Interviewer: A phenylalanine sits in a loop at the heart of this site, on a peptidase inhibitor family I36 protein from Streptosporangiales. The binder is a nanobody, and both chains are numbered sequentially.

Target: MNGIVRRVSLTVAGAAVAAGVTVPVSAAHADEPLPCPRIFGVLCVFTGPNGHGELRLFRHEEQFLAPPVRSAQNQSPLPWCLYRDPGFNGEHREIDRGQTIGDLGFHAHSARPGNCPA

Starting binder: EVQLQASGGGFVQPGGSLRLSCAASGYDFSRYAMGWFRQAPGKEREFVSAIGSGNGSYTYYADSVKGRFTISRDNSKNTVYLQMNSLRAEDTATYYCAPLPGSGWGGGRLGDIYWGQGTQVTVSS

Predicted structure:
């Protein structure tokens, strides 16, 4: 058997199978590292995408980020949730521990440790 | 103890204007960002506007009120304001003010907060 393989998901004739799309372990989370200091236990954020603009480091919740932030690197042991509006309101995005997000897709005005609400 | 008292609401026709005030006491007002929130019956409380600590150079508005509402503060009076212009029926709600603490400038945890009753804004023909 098999082979097909190797391996693309979009083709398969009757003699072979496609399969095996490897899901890169870090594909959904594999943004380039941001220019953050190597400090454990913080959320590292920037006011622009991809580590541009001003750097900020947080250990605790922030109910109003002014100016807002567009990129983040989670160097803490907890997930963080970033929100579009102050006071943990509006559109949100979760950042798992160790994850880097080069562009949140919105300007975040508040952030707190913990999972985003469902 | 932290206390917040919103006032200035009332009954107004569509297109009208109102100015809300929120008097704050029991904490170092100028060190905290402030926000306005509103809640209509049967709905969740929603964000309206925020102003930064200090002289309030940074302001931010929910899309639904941008261009019609203006937030400001007067630190000598420990008061935050919301000027509401071009009011619409969907602005009908009870309006509340609140500090927005954070780890940044002056943003440490506050003690017990007494929010008051809010101030009712009713926009109807």
């Amino acid at each position: 058997m098999n082979g097909i393989v190797r391996r693309v998901s979009l083709t398969v004739a009757g003699a072979a199978v496609a399969a095996g799309v490897t899901v890169p372990v870090s594909a959904a989370h594999a943004d380039e590292p941001l220019p953050c200091p190597r400090i454990f236990g913080v959320l590292c954020v920037f006011t622009g995408p991809n580590g541009h603009g001003e750097l900020r480091l947080f250990r605790h919740e922030e109910q109003f980020l002014a100016p807002p932030v567009r990129s983040a690197q989670n160097q803490s042991p907890l997930p963080w949730c970033l929100y579009r509006d102050p006071g943990f309101n509006g559109e949100h995005r979760e950042i798992d521990r160790g994850q880097t997000i080069g562009d949140l897709g919105f300007h975040a005005h508040s952030a707190r440790p913990g999972n985003c609400p469902a | 103890e932290v206390q917040l008292q919103a006032s200035g609401g009332g009954f107004v026709q569509p297109g009208g204007s109102l100015r809300l005030s929120c008097a704050a006491s029991g904490y170092d007002f100028s060190r905290y960002a402030m926000g306005w929130f509103r809640q209509a019956p049967g709905k969740e409380r929603e964000f309206v506007s925020a102003i930064g600590s200090g002289n309030g150079s940074y302001t931010y508005y929910a899309d639904s009120v941008k261009g019609r509402f203006t937030i400001s503060r007067d630190n000598s009076k420990n008061t935050v304001y919301l000027q509401m212009n071009s009011l619409r029926a969907e602005d009908t709600a009870t309006y509340y003010c609140a500090p927005l603490p954070g780890s940044g400038w002056g943003g440490g945890r506050l003690g017990d907060i007494y929010w008051g009753q809010g101030t009712q804004v009713t926009v109807s023909s």

How do they meet?

Designer: The binder's Ala33, Ala50, Tyr58, Tyr60 and Leu100 surround that residue, the target's Phe64, while CDR3 hydrogen-bonds to target Glu62 and Gln63. All structures and binding effects here are computed, with nothing measured. Each trial mutates the template, the best binder so far.

Interviewer: Gly52 in CDR2 only grazes target Phe64. Does Gly52→Thr leave predicted binding unchanged?

Designer: No, it goes up, and this becomes the template. Thr52 packs against Phe64, probably filling space that glycine leaves empty beside the ring.

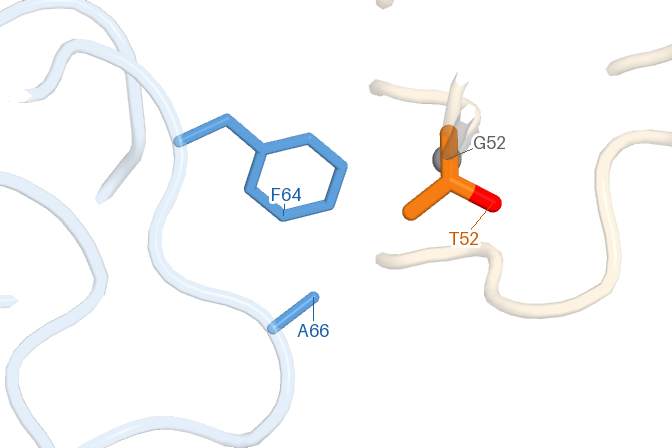
Gly52→Thr beside target Phe64 and Ala66, with the old residue gray, the new one orange and target residues blue. These views use one predicted model apiece and draw its polar contacts as dashes; a bond that most other predictions lack is treated as absent in the text.

Interviewer: Leu100 in CDR3 rests against target Gln63 and Phe64. Would you expect Leu100→Phe to loosen the hold?

Designer: Yes, the modelled hold loosens. Phe100 also reaches target Pro86, but the pose shifts. The binder's Tyr60 leaves Phe64, and its Pro101 and Ser103 lose backbone hydrogen bonds to Gln63 and Glu62. The ring seems too bulky here.

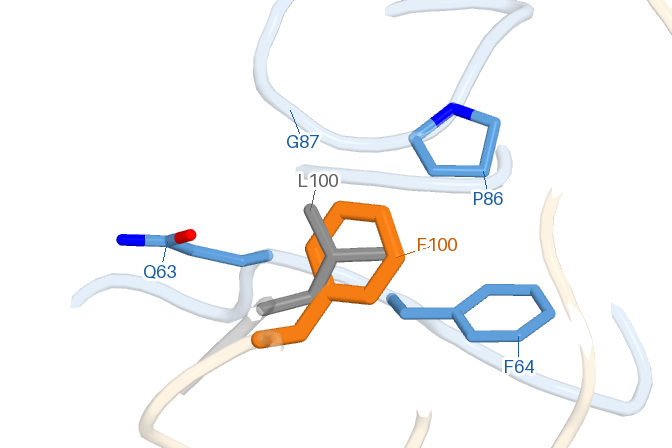
Leu100→Phe with target Gln63, Phe64, Pro86 and Gly87.

Interviewer: Tyr58 in CDR2 lies against target Phe64 and Ala66 and hydrogen-bonds to target His109. How does Tyr58→Asp look?

Designer: Very poor: predicted binding deteriorates sharply, and no reliable pose emerges. A short, charged side chain presumably cannot cover that nonpolar surface.

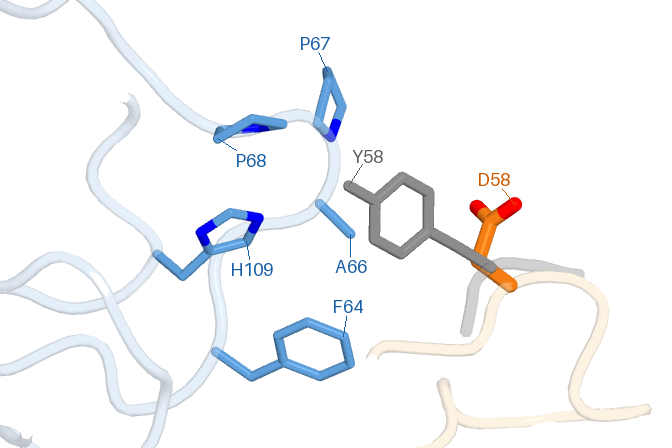
Tyr58→Asp with target Phe64, Ala66 and His109.

Interviewer: Does Tyr58→Pro/Leu100→Ala, changing both of those neighbors of Phe64, compromise binding relative to the template?

Designer: Yes, severely, in the prediction, and the binder's placement is uncertain. Both mutations remove nonpolar bulk, and proline also restricts the backbone, but their effects can't be separated.

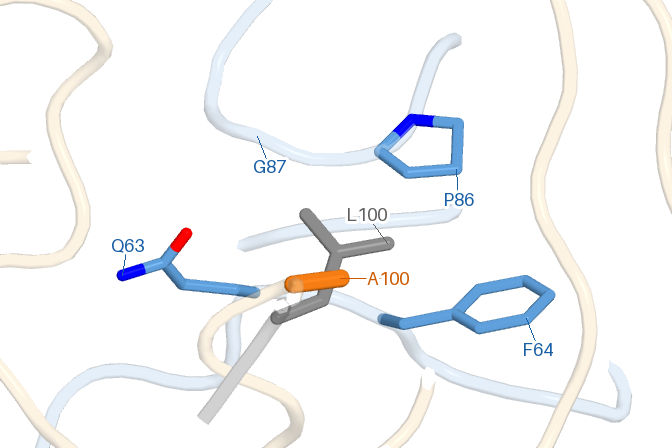
Leu100→Ala, from the variant laid onto the template's pose, with target Gln63, Phe64 and Pro86.

Interviewer: Arg109 in CDR3 just brushes target His60. Tell me whether Arg109→Tyr leaves binding better or worse.

Designer: Neither; computed binding looks about equal, so arginine stays. Tyr109 finds no lasting contact, suggesting that this position contributes little.

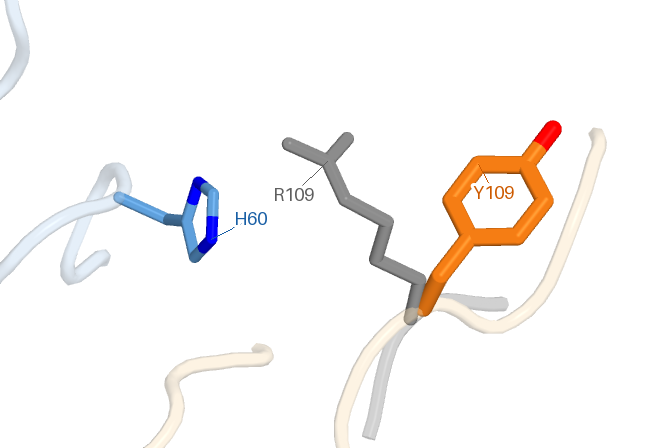
Arg109→Tyr near target His60.

Interviewer: Does Tyr58→Met, replacing the ring that touches target Phe64, Ala66 and His109, leave binding unchanged?

Designer: No, predicted binding goes down. Met58 lies against target Ala66 and Pro67, without the Phe64 contact or the His109 hydrogen bond. Being nonpolar is apparently not enough.

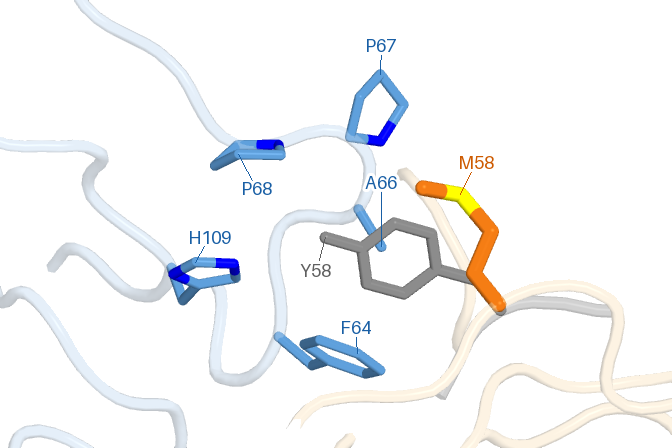
Tyr58→Met with target Phe64, Ala66, Pro67 and His109.

Interviewer: Gly102 in CDR3 skims target Glu61, Glu62 and Gln63. Would you expect Gly102→Ile to loosen the hold?

Designer: Yes, the predicted hold is far weaker. Ile102 makes a backbone hydrogen bond to Gln63, but the binder's Pro101 loses its own. A branched side chain may disfavor the loop shape that glycine allows.

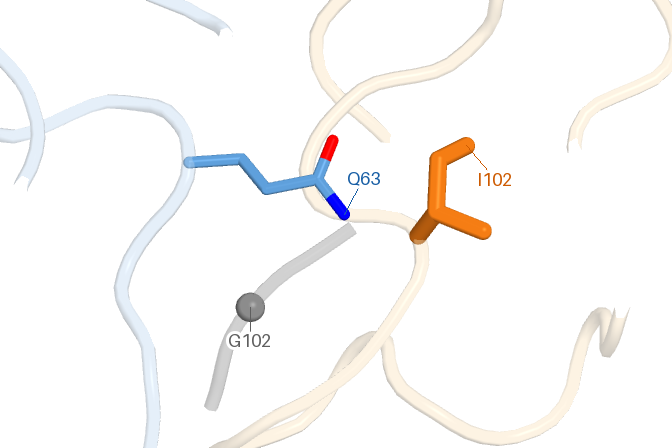
Gly102→Ile beside target Gln63, with the template laid onto the new pose.

Interviewer: How does Leu100→Gln look, at the position touching target Gln63 and Phe64?

Designer: Very poor. Modelled binding falls steeply, with no trustworthy pose. Glutamine is near leucine in size, so the likely trouble is a polar amide against the target's aromatic ring.

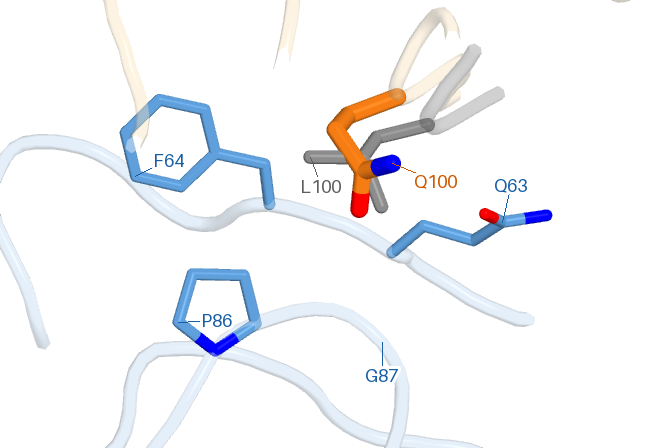
Leu100→Gln with target Gln63, Phe64 and Pro86.

Interviewer: Ile51 in CDR2 hardly touches target Phe64, whereas Tyr58 lies against it. Does Ile51→Phe/Tyr58→Arg compromise binding?

Designer: Yes, heavily, by prediction, and the model can't place the binder with confidence. Losing the tyrosine fits the earlier trials, though a larger residue at 51 could also disturb the binder's own packing.

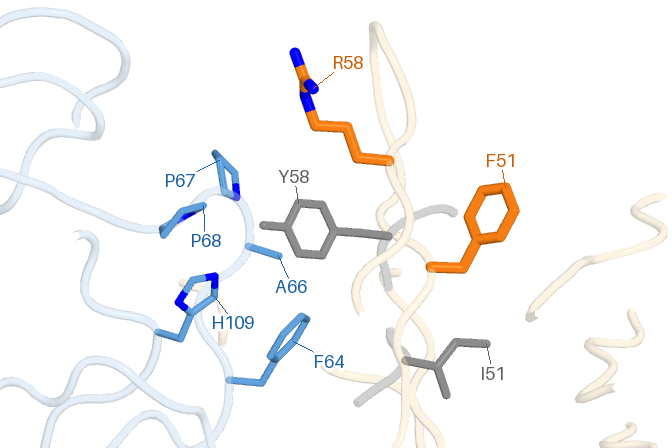
Ile51→Phe/Tyr58→Arg with target Phe64, Ala66 and His109.

Interviewer: In CDR3, Ser103 hydrogen-bonds to target Glu62 through both backbone and side chain. Trp105 packs against target Ala66 and hydrogen-bonds to its backbone. Is Ser103→Lys/Trp105→Tyr better or worse?

Designer: Neither; predicted binding is about equal, and the template stands. Lys103 keeps only the backbone bond, while Tyr105 reproduces both tryptophan contacts. The serine hydroxyl may be dispensable, unless the mutations offset each other.

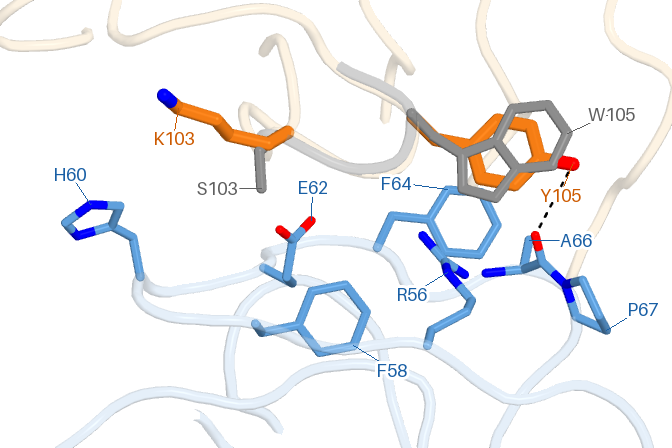
Ser103→Lys/Trp105→Tyr with target Glu62, Phe64 and Ala66.

Interviewer: Thr52 and Tyr58 both touch target Phe64. Does Thr52→Trp/Tyr58→Asn leave binding unchanged?

Designer: No, computed binding drops a long way, and the pose is unresolved. Tryptophan might crowd Phe64, and asparagine might leave it uncovered; either could be responsible.

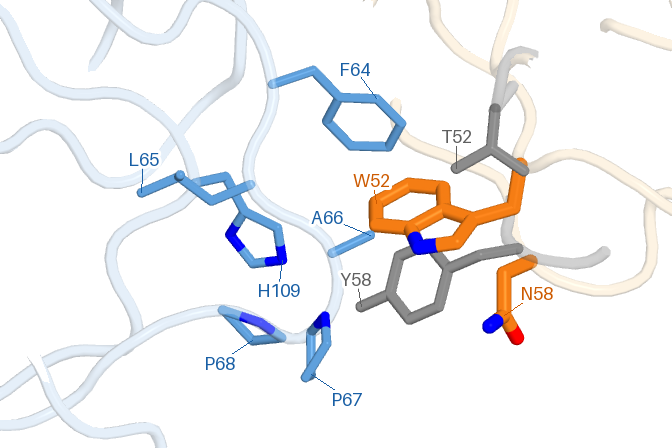
Thr52→Trp/Tyr58→Asn with target Phe64, Ala66 and His109.

Interviewer: At the same pair, would you expect Thr52→Val/Tyr58→Trp to loosen the hold?

Designer: Yes, it loosens in the model. Val52 still meets Phe64, but Trp58, like methionine, settles on target Ala66 and Pro67 and loses Phe64 and His109. That points toward position 58, although valine isn't tested alone.

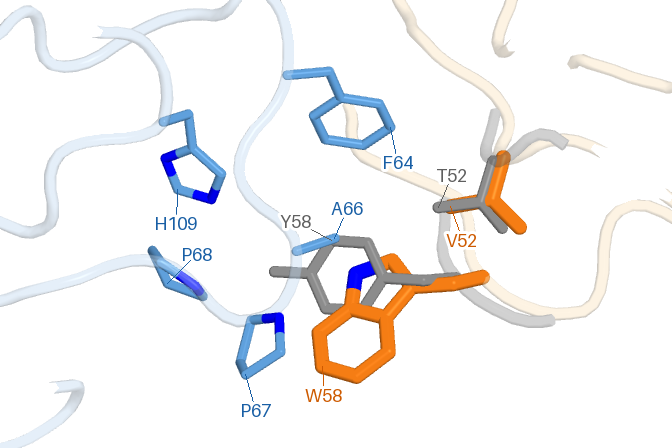
Thr52→Val/Tyr58→Trp with target Phe64, Ala66, Pro67 and His109.

Interviewer: Thr52 contacts target Phe64, and Leu100 contacts both it and Gln63. How does Thr52→Asp/Leu100→Val look?

Designer: Very poor; predicted binding is much weaker, with no dependable pose. A charge beside the ring and a shorter side chain at 100 could each be costly.

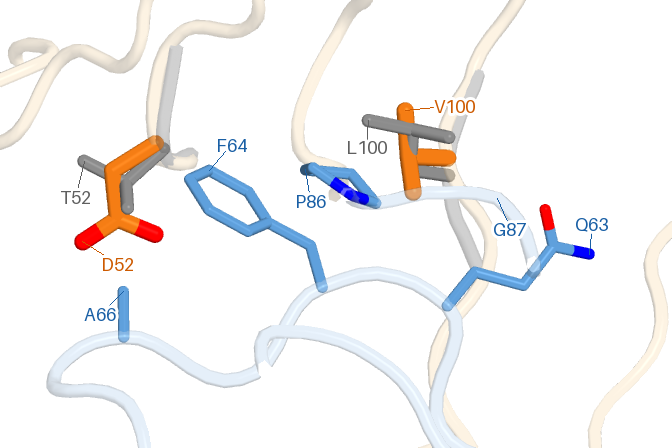
Thr52→Asp/Leu100→Val, laid onto the template's pose, with target Gln63, Phe64 and Pro86.

Interviewer: Back at the glycine skimming target Glu61 through Gln63, does Gly102→Phe compromise binding?

Designer: Yes, the prediction is worse, though less so than with isoleucine. Phe102 merely brushes Glu62, while the binder's Pro101 and Ser103 lose their backbone bonds to the target. Both replacements cost the Pro101 bond, suggesting that this loop relies on glycine's backbone freedom.

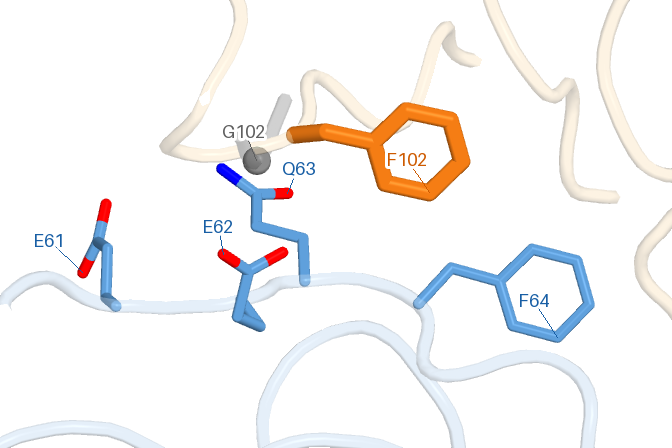
Gly102→Phe with target Glu61, Glu62, Gln63 and Phe64.

Interviewer: Trp105 has its packing and hydrogen bond at target Ala66. Tell me whether Trp105→Ser leaves binding better or worse.

Designer: Better, as predicted binding goes, and it becomes the template. Ser105 gives up both interactions and only grazes target Phe64, so the contacts don't explain the gain. Perhaps the loop settles more easily without a large ring, whether tryptophan or tyrosine.

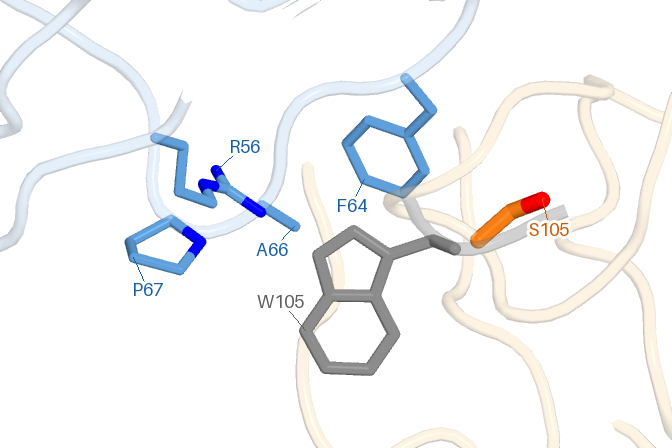
Trp105→Ser with target Arg56, Phe64, Ala66 and Pro67.

Interviewer: Gly111 and Asp112 in CDR3 have no consistent contact with the target. Does Gly111→Arg/Asp112→Gly leave binding unchanged?

Designer: No, predicted binding goes up, and both mutations enter the template. Gly112 forms a backbone hydrogen bond to target Gln63, while the binder's Gly104 loses one to Glu62. Arg111 has no stable partner. Added flexibility at 112 could help, as could less negative charge near the target's glutamates, but neither mutation is isolated.

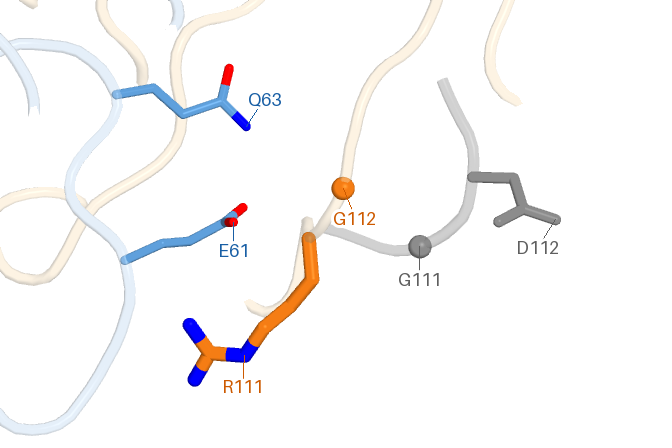
Gly111→Arg/Asp112→Gly near target Glu61 and Gln63, with the earlier template laid onto the new pose.

Interviewer: Which design comes out best overall?

Designer: That one, carrying Gly52→Thr/Trp105→Ser/Gly111→Arg/Asp112→Gly. Its predicted binding is far better than the starting binder's, and its interface is modelled with confidence.

Final binder: EVQLQASGGGFVQPGGSLRLSCAASGYDFSRYAMGWFRQAPGKEREFVSAITSGNGSYTYYADSVKGRFTISRDNSKNTVYLQMNSLRAEDTATYYCAPLPGSGSGGGRLRGIYWGQGTQVTVSS

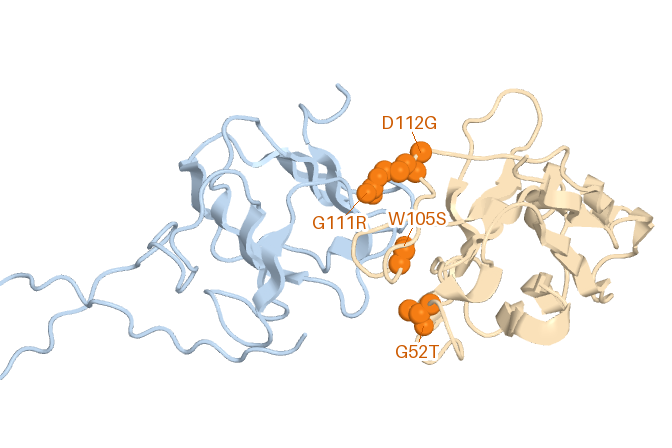
The final complex, with the target pale blue, the binder pale orange and side chains that differ from the start as orange spheres.

Interviewer: So what does this target want from a binder?

Designer: The predictions favor a close, largely nonpolar enclosure of target Phe64: alanines at binder positions 33 and 50, threonine at 52, leucine at 100, and tyrosines at 58 and 60. Those tyrosines also hydrogen-bond to target His109 and Asp85, respectively. Framework Phe37 and Phe47 cover the target loop from Asp85 to Asn89, though they aren't varied here.

Along target Glu62 and Gln63, the models favor backbone hydrogen bonds from CDR3's Pro101, Ser103 and Gly112, with glycine kept at 102, a small serine at 105, and Arg111 accompanying Gly112. They argue against replacing Tyr58, putting a polar or aromatic side chain at 100, or adding bulk at 102. An extra contact seems a poor trade when it disturbs the fit around Phe64 or the backbone pairing beside it.